# Fitting a nanobody to the acetylase RimI, one change at a time

The surface this nanobody covers is a mixed one. Helices lined with both basic and acidic residues sit on one side, strands carrying aromatic and acidic side chains on the other, and a loop with two neighboring prolines runs along the edge. It belongs to RimI from Arthrobacter, an enzyme of the family that acetylates ribosomal protein S18. The poses and the binding outcomes below are all computed; nothing here was measured in a lab.

Target, RimI: MTFTLRTATPEDAETLPRLHLAAWKESYGHLLPKEFFETREATMDESVERHRKALAGAYQPVLAHDNAGELVGMAFAAPSRDDDAPCSLELQMIYALRRVHGTGVGQALLDAVIGKDEAYLWVLEDNPRAQAFYRRNGFVPDGRRELLPPEWEELPEIRMVRPAVGG

Starting nanobody: QVQLQESGGGLVQAGGSLRLSCAASGRTFIIEDLGWFRQAPGTEREFVAAIHVDTGKEYYADSVKGRFTISIDKAKNTVYLQMNSLKPEDTAVYYCAARSEWSPPSGFSYWGQGTQVTVSS

This is the structural model for those sequences.
């Protein structure tokens, strides 16, 4: 599969929140109630407008499109949000639709947003596929574990950290 | 990027009521959820209530259900916590908190400075 990467612009506000919801359904659909997804579908217009405003500023994720021009993945890294962060760069999001898994798109997105830098992330404890991808890229658990809020069914997450690569 | 300022704390008799307010400012368009946590001396900070900004869906800790009500004025970017039938066990510093839309791993990441609520017997 061939794919292209580019930085998002405000014109991507219509498709980006739809990609998020689709990726969440694929990854978390059996862990979260149907209402969780229905709520977000029902408020898609507000999410689109929120994304439009964010994309006009500092929020500039990298997007992946397939040959047909369909948005199939995204990633975003930014300065750490955690008070006790192990380093200054956080991989805040990386998603790829199931149909493009194994094509190299996830790797290309990761490399585009964190390069060879030291970085950390949070990942669901019950997401072995994502954890395996992060381990192949040098991330290891650092011992931190947190619960998501009740809206997210208090699903547990673990933090993973990677030193700078080939540095 | 997001600043939160609480108000409305104070001293109240058991059985009484207080209304807390939290004004959000800065890049408020990134906020998906607003909520309240509390911390009594010698304890961990605990969840009290939250509201999903877009839908108004409300979430409560079991210990406050039926007594506390969360609400939001979206035009003012302000969340409220109406606390009724207060008990001495509700005595704590109450923190306003915000969660951004960008990631499920990003829990509540923005915090206010806290406002003291003291319930006397």
């Amino acid at each position: 599969m061939t794919f292209t990467l580019r930085t998002a612009t405000p014109e991507d506000a219509e498709t980006l929140p739809r990609l998020h919801l689709a990726a969440w359904k694929e990854s978390y659909g059996h862990l979260l109630p149907k209402e969780f997804f229905e709520t977000r579908e029902a408020t898609m217009d507000e999410s689109v407008e929120r994304h439009r405003k964010a994309l006009a500023g500092a929020y500039q994720p990298v997007l992946a499109h397939d040959n047909a021009g369909e948005l199939v993945g995204m990633a975003f890294a930014a300065p750490s949000r955690d008070d006790d962060a192990p380093c200054s760069l956080e991989l805040q999001m990386i998603y790829a639709l199931r149909r493009v898994h194994g094509t190299g798109v996830g790797q290309a997105l990761l490399d585009a947003v964190i390069g060879k830098d030291e970085a950390y992330l949070w990942v669901l404890e019950d997401n072995p596929r994502a954890q395996a991808f992060y381990r192949r890229n040098g991330f290891v658990p650092d011992g931190r574990r947190e619960l998501l809020p009740p809206e997210w069914e208090e699903l547990p997450e673990i933090r993973m950290v990677r030193p700078a690569v080939g540095g | 990027q997001v600043q939160l300022q609480e108000s409305g704390g104070g001293l109240v008799q058991a059985g009484g009521s207080l209304r807390l307010s939290c004004a959000a400012s800065g890049r408020t368009f990134i906020i998906e959820d607003l909520g309240w946590f509390r911390q009594a001396p010698g304890t961990e900070r605990e969840f009290v209530a939250a509201i999903h900004v877009d839908t108004g869906k409300e979430y409560y800790a079991d210990s406050v259900k039926g007594r506390f009500t969360i609400s939001i004025d979206k035009a003012k970017n302000t969340v409220y916590l109406q606390m009724n039938s207060l008990k001495p066990e509700d005595t704590a510093v109450y923190y306003c908190a915000a969660r951004s839309e960008w990631s499920p791993p990003s829990g509540f990441s923005y915090w206010g400075q806290g406002t003291q609520v003291t319930v006397s017997s």

Numbering simply runs along each chain as shown, so it won't match standard antibody schemes.

In the starting model, the binder's CDR3 does much of the work. W102 lies against the target's H51, A54, Y59 and M93, P104 sits by W24, Y28 and W152, and E101 pairs with R50. From CDR2, D54 also reaches R50 and K57 pairs with E35. F29 in CDR1 rests on K53 and A54. Each trial below changes the best design so far, called the reference.

## Trial 1: D33I/D54G/Y59D/S106T

Taken together, these changes may well make the nanobody bind far less tightly than the reference, by prediction. The model doesn't settle on a pose for the variant, so only the old contacts can be discussed. D33 (CDR1) sits near the target's E151, an acid facing an acid. In CDR2, D54 pairs with R50 and Y59 packs against E151. S106 (CDR3) hydrogen-bonds to R81. One plausible problem is Y59D, which swaps a packing aromatic for a negative charge beside the negative E151. The four changes can't be separated, and the reference stays.

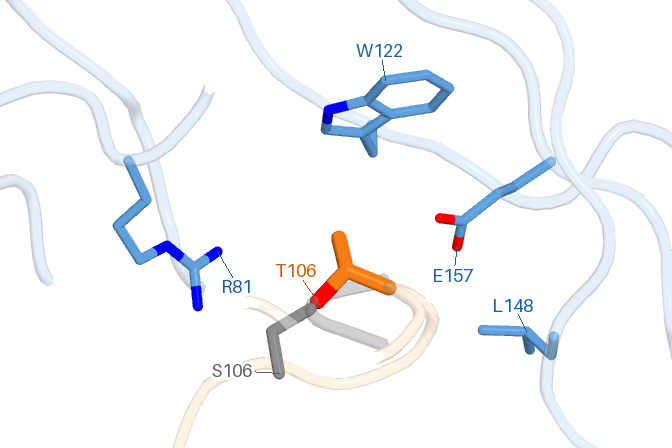
Close-up of S106T, with the old side chain in gray, the new one in orange and the target's R81, W122, L148 and E157 in blue. Each close-up shows one of several predicted models, with close polar atoms joined by dashes; only those that persist from model to model count as bonds in the text.

## Trial 2: H52F

The predicted grip of the H52F variant neither tightens nor loosens noticeably. H52, in CDR2, only grazes the target's T39, R40, T43 and E151, while F52 packs properly against T39 and E151. Elsewhere, S103 gains hydrogen bonds to R81 and Q92, and P104 reaches M93. Against that, T55 lets go of T39 and K74 loses its salt bridge with E46. The likely reading is that gains and losses cancel. The reference keeps H52.

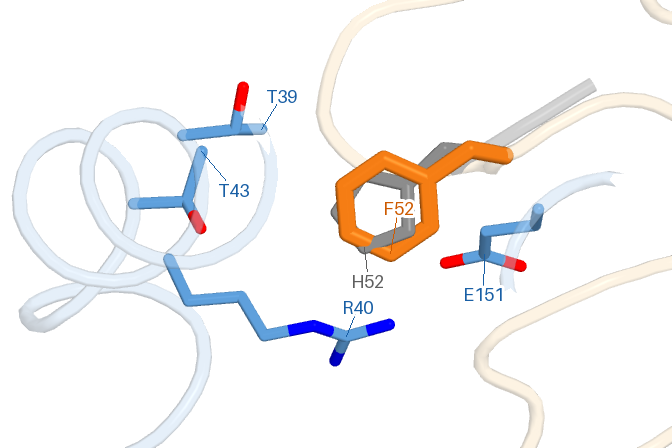
Close-up of H52F beside the target's T39, R40, T43 and E151.

## Trial 3: T55L/P105Y

Two changes are made to the binder: T55L in CDR2 and P105Y in CDR3. The predicted outcome for binding is a steep decline. In the reference, T55 packs on the target's T39 and T43, and P105 on W122 and E157. No reliable pose emerges for the variant, so its new contacts are unknown. Both replacements are bulkier than what they replace, and crowding may be the trouble, though the pair can't be split. Neither change is kept.

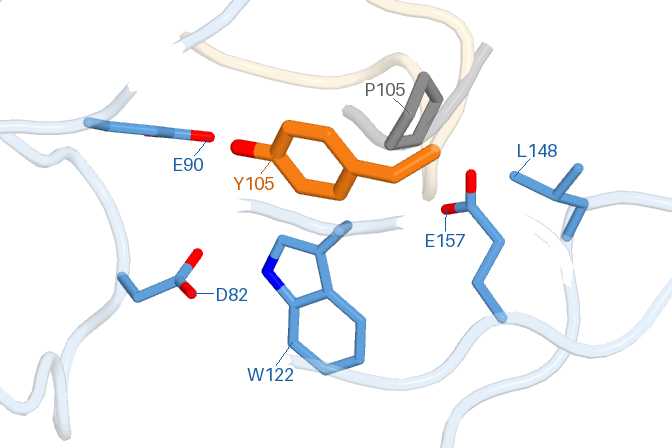
Close-up of P105Y near the target's D82, E90, W122, L148 and E157.

## Trial 4: F29W/D33F/P105L/S106I

Consider F29W/D33F/P105L/S106I, a set predicted to worsen binding by a large margin. Again the model gives no pose to trust. F29 (CDR1) had packed on the target's K53 and A54, P105 (CDR3) on W122 and E157, and S106 (CDR3) had bonded to R81. D33F even removes an acid from beside E151, which ought to help on charge alone. The old contacts don't explain so large a fall, and no single change can be blamed. The reference is unchanged.

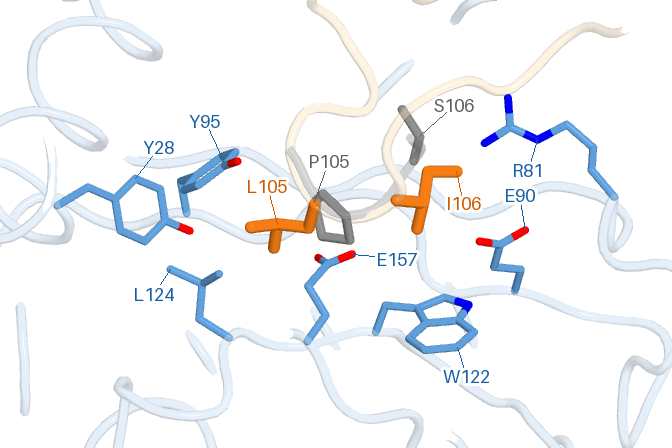
Close-up of P105L and S106I near the target's Y28, R81, E90, Y95, W122, L124 and E157.

## Trial 5: S103D

Taken alone, the S103D variant may well bind the target less tightly than the reference, according to the model. S103, in CDR3, hydrogen-bonds to the backbone of the target's Q92. D103 turns to R81 instead, packing on it and forming a salt bridge. The backbone of S106 also gains a hydrogen bond to E157, while P104 leaves Y28 and K74 loses its salt bridge with E46. Opposite charges suit each other, but the new pairing probably doesn't repay the lost bond to Q92. S103 stays.

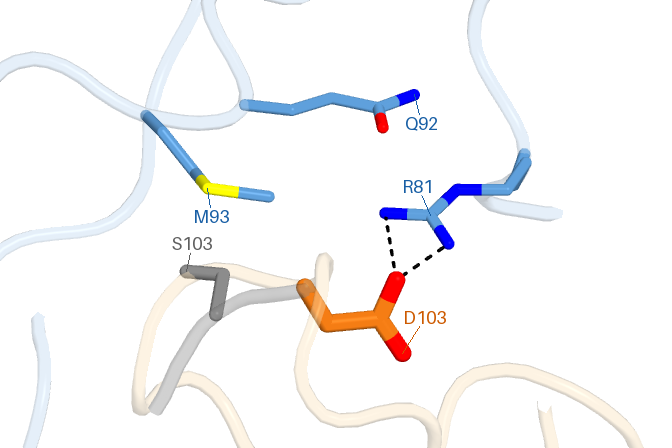
Close-up of S103D with the target's R81, Q92 and M93.

## Trial 6: D33T/K57D/P105A/F108L

The predicted grip of the D33T/K57D/P105A/F108L variant loosens. Its pose is too uncertain to read, so the old contacts must serve. K57 (CDR2) forms a salt bridge with the target's E35. In CDR3, P105 packs on W122 and E157, and F108 on P149, while D33 in CDR1 sits near E151. K57D is the clearest suspect, since it replaces an attraction to E35 with a repulsion, but the other changes may contribute. None is carried forward.

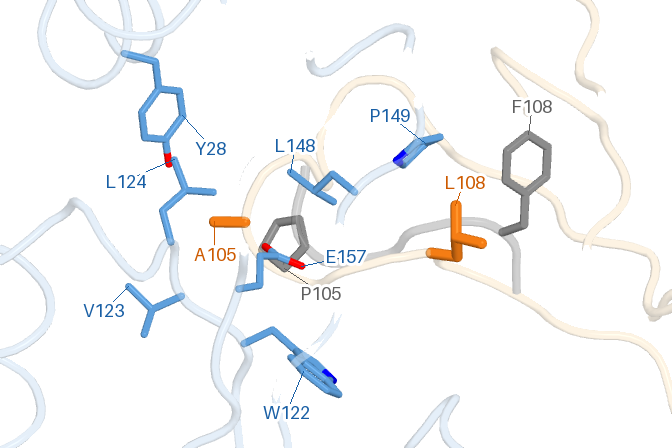
Close-up of P105A and F108L near the target's Y28, W122, V123, L124, L148, P149 and E157.

## Trial 7: F29Q/F108E

Two changes are made to the binder: F29Q in CDR1 and F108E in CDR3. The predicted outcome is a large decline. F29 had packed on the target's K53 and A54, and F108 on P149. The variant has no dependable pose. Both changes trade an aromatic ring for a polar side chain, and a charged glutamate is probably a poor match for a proline like P149. Which change costs more is unknown, and both phenylalanines stay.

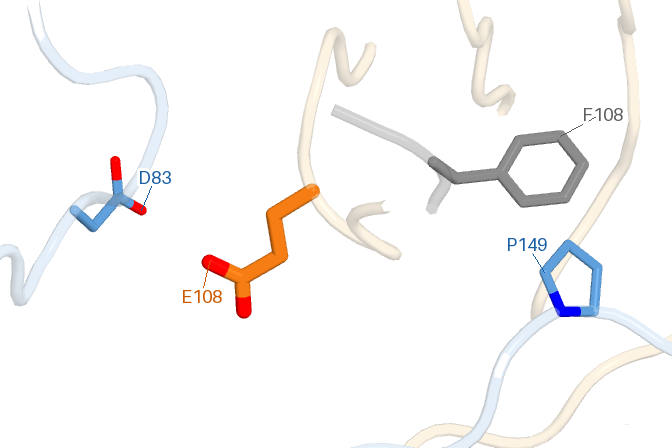
Close-up of F108E, with the variant laid onto the earlier design's pose, near the target's D83 and P149.

## Trial 8: R27N

Consider R27N, which is predicted to leave binding about where it was. R27, in CDR1, makes only faint contact with the target's A54, A58 and Y59, and N27 makes no lasting contact at all. Elsewhere D54 stops packing on T43, and K74 loses its salt bridge with E46. A side chain that contributes so little can probably be swapped at little cost. The reference keeps R27.

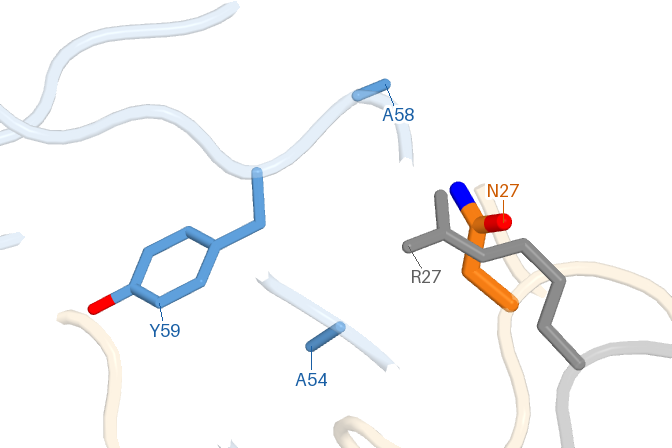
Close-up of R27N near the target's A54, A58 and Y59.

## Trial 9: W102L/P104S

Taken together, W102L and P104S, both in CDR3, may well make the nanobody bind far more tightly than the reference, the model suggests. L102 still packs on the target's H51, A54 and Y59 but gives up M93. S104 keeps W24 and gives up Y28 and W152. In return, the backbone of F29 hydrogen-bonds to R50, and S103 bonds to R81. Smaller side chains may let the loop settle better, though the contacts alone don't account for so large a gain, and the two changes aren't separated. Both are carried forward in a new reference.

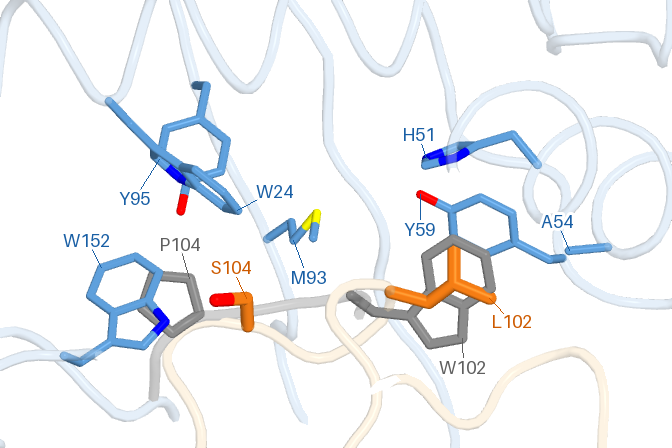
Close-up of W102L and P104S with the target's W24, H51, A54, Y59, M93, Y95 and W152.

## Trial 10: Y59H/S104Y

The predicted grip of the Y59H/S104Y variant loosens. In CDR2, H59 packs on the target's P150 and E151 just as Y59 did. In CDR3, Y104 adds W152 to the W24 contact that S104 already had, and its backbone hydrogen-bonds to Y95. On paper the contacts hold or grow, so they don't explain the decline. Bulk returning at position 104 may be unwelcome, but that is only a guess while the two changes are tied together. The reference keeps Y59 and S104.

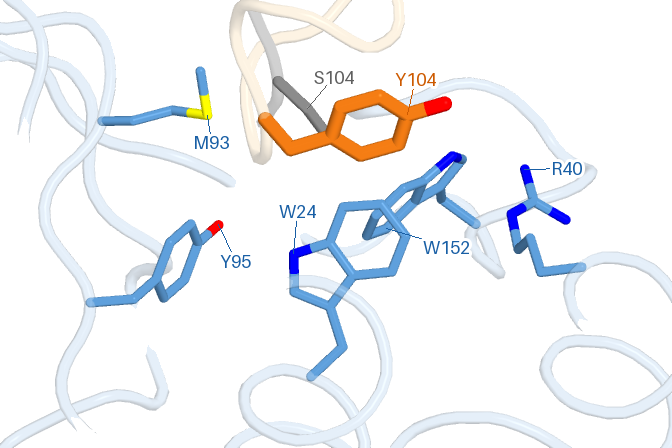
Close-up of S104Y with the target's W24, R40, M93, Y95 and W152.

## Trial 11: S106N

A single change is made to the binder: S106N, in CDR3. The predicted outcome for binding is no real change. S106 had hydrogen-bonded to the target's R81; N106 loses that bond and only brushes L148 and E157. S109 loses its own bond to R81 as well. It seems that this stretch of the loop can give up polar contacts to R81 without much penalty. S106 remains in the reference.

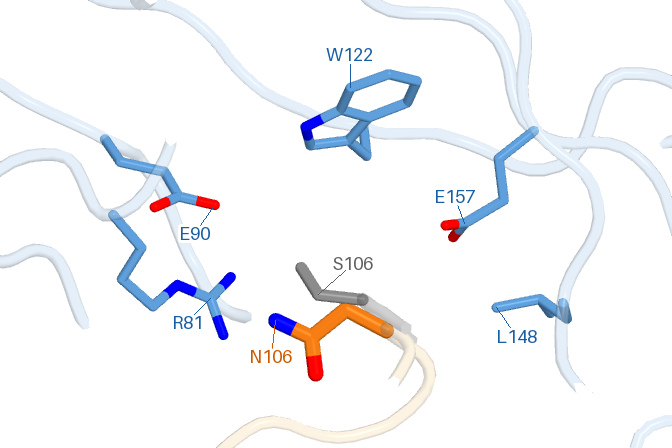
Close-up of S106N near the target's R81, E90, W122, L148 and E157.

## Trial 12: G107R

Consider G107R, which is predicted to improve binding. G107, in CDR3, has no side chain to offer and only skims the target's L148, P149 and E157. R107 packs on W122 and E157 and forms salt bridges with E146 and E157. Around it, F47 now packs on P149, S106 on W152 and Y110 on R81. The likely reason is charge: a positive side chain arrives where the target presents two acids. As a lone change, it earns the credit itself, and R107 joins the reference.

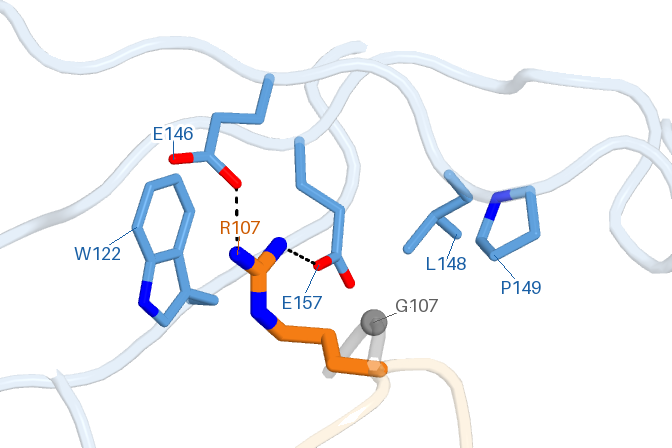
Close-up of G107R with the target's W122, E146, L148, P149 and E157.

## Trial 13: D54P/E101D/S103P/S106P

Taken together, these four changes may well leave the nanobody binding far less tightly than the reference, by the model's estimate. In CDR2, P54 loses D54's salt bridge with the target's R50. In CDR3, D101 no longer holds S47 or H51, and P103 trades hydrogen bonds to R81 and Q92 for packing on Y59, F76 and M93. P106 keeps L148 and W152 but loses a bond to E157. Aspartate is shorter than glutamate, so E101D may simply fall short, though the blame is shared among four changes. The reference stands.

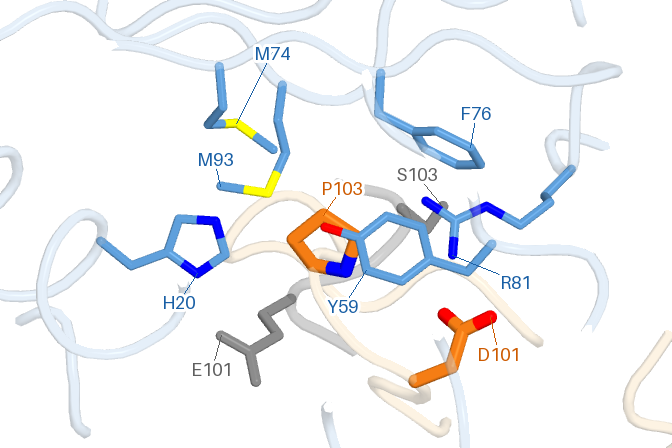
Close-up of S103P and E101D, with the old binder laid onto the new pose, near the target's H20, Y59, M74, F76, R81 and M93.

## Trial 14: D54P

The predicted grip of the D54P variant neither tightens nor loosens to any real degree. P54, in CDR2, still packs on the target's T43 and E46 but can't form D54's salt bridge with R50. The backbone of F29 also loses its hydrogen bond to R50. The surviving packing may be enough to hold this spot. On its own, then, D54P doesn't account for the heavy loss in the previous trial. The reference keeps D54.

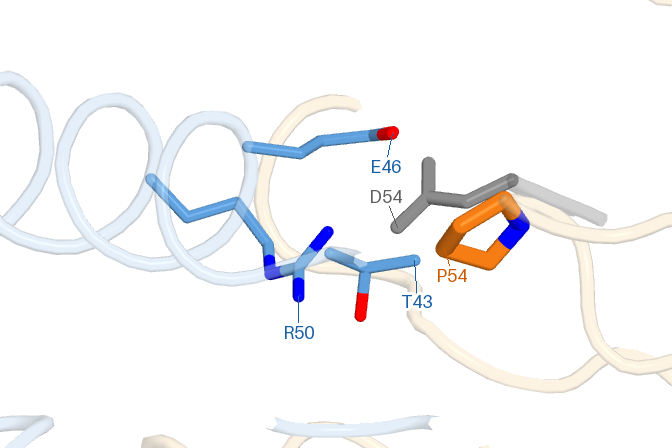
Close-up of D54P with the target's T43, E46 and R50.

## Trial 15: E32D/H52F/T55A/S106P

Four changes are made to the binder: E32D in CDR1, H52F and T55A in CDR2, and S106P in CDR3. The predicted outcome for binding is an improvement. D32 touches the target's R50 as lightly as E32 did, and A55 grazes T39 and T43 much like T55. P106 keeps L148 and W152 while losing the bond to E157. F52 makes the clearest new contact, packing on T39 and R40 where H52 only brushed E151. That may help, but H52F alone made little difference earlier, so the gain belongs to the set. All four enter the reference.

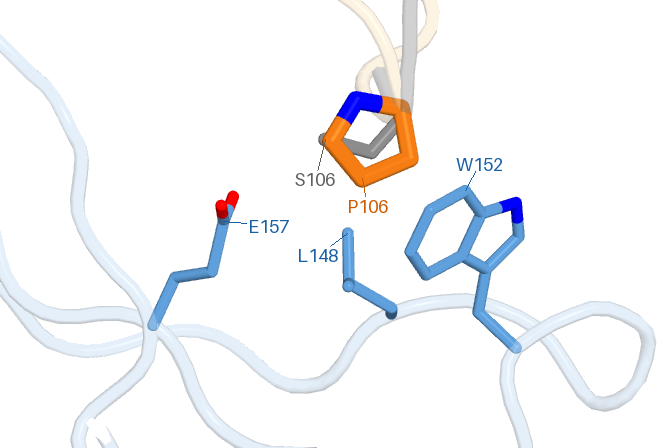
Close-up of S106P with the target's L148, W152 and E157.

## Trial 16: F29W/Y59R/F108I/S109A

Consider F29W/Y59R/F108I/S109A, a set predicted to worsen binding. W29 (CDR1) keeps the target's K53 and A54 and adds R50, through packing and a backbone hydrogen bond. R59 (CDR2) gains a salt bridge with E151. In CDR3, I108 only skims P149, where F108 had packed, and A109 touches R81 as faintly as S109 did. F47 lets go of P149 too. Weaker packing on that proline may outweigh the gains, but the changes aren't separated. The reference is untouched.

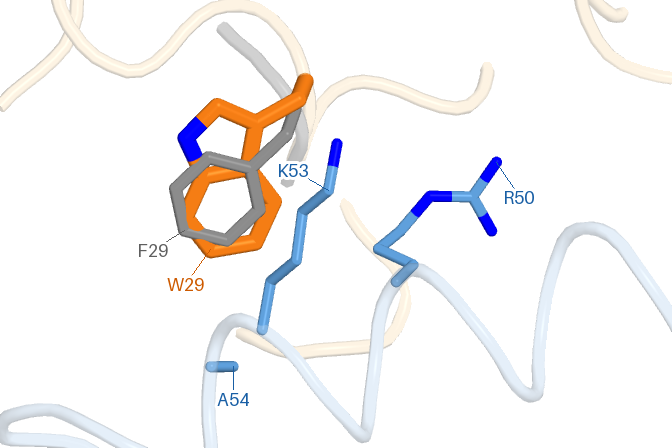
Close-up of F29W with the target's R50, K53 and A54.

## Trial 17: S109N

Taken alone, the S109N variant may well bind the target less tightly than the reference, the model predicts. N109, in CDR3, packs on the target's R81, which S109 barely meets. The larger effects are elsewhere: D32 forms a salt bridge with R50 and the backbone of I31 bonds to it, while E101 loses both its salt bridge with R50 and its hydrogen bond to S47. Losing E101's double hold probably costs more than the new contacts return. S109 stays.

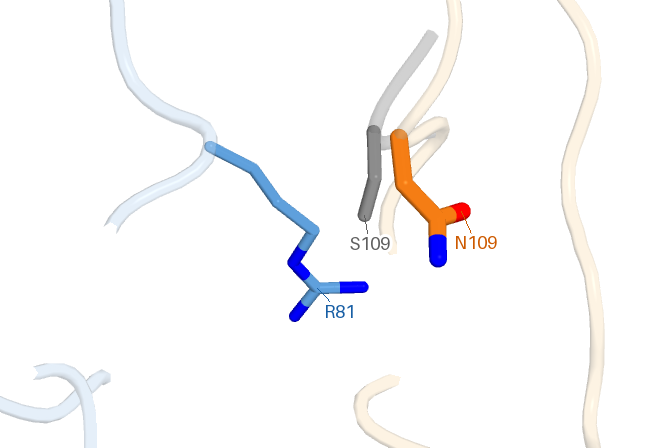
Close-up of S109N with the target's R81.

## The best design

The best design is the one from trial 15. It carries E32D, H52F, T55A, W102L, P104S, S106P and G107R, and is predicted to bind far more tightly than the starting nanobody.

Final nanobody: QVQLQESGGGLVQAGGSLRLSCAASGRTFIIDDLGWFRQAPGTEREFVAAIFVDAGKEYYADSVKGRFTISIDKAKNTVYLQMNSLKPEDTAVYYCAARSELSSPPRFSYWGQGTQVTVSS

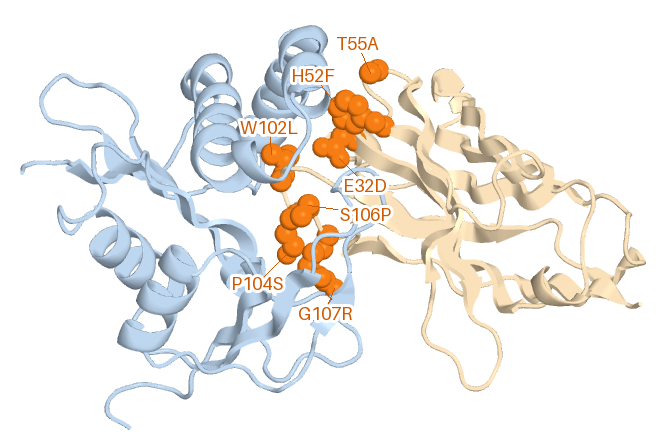
The whole final complex, with the target in pale blue, the binder in pale orange and the side chains that differ from the start as orange spheres.

## What this target wants from a binder

The predictions favor a CDR3 that matches the target's charges and keeps its bulk in chosen places. The clearest lesson is position 107, where a lone arginine facing the target's E146 and E157 improves the design. Leucine at 102 and serine at 104 come with the largest gain, but only as a pair.

Small serines are favored at 103 and 109, since S103D and S109N each decline alone. Glutamate is the safer choice at 101, where it holds R50 and S47; the shorter aspartate was tried only within a losing set.

Other positions look best left alone, with less certainty because their changes always came in groups. These are the aromatics F29, Y59 and F108, along with P105, D33, and K57 opposite E35. Every replacement tried there sat in a set that declined.

Some positions are forgiving. R27N, D54P, and H52F in the starting design change little alone. Position 106 accepts asparagine, and takes proline within a winning set.

What to avoid is an acid facing the target's own acids, such as E35 or E151, or a charge set against P149. A new contact is also no guarantee: several variants gain one and are still predicted to bind less well.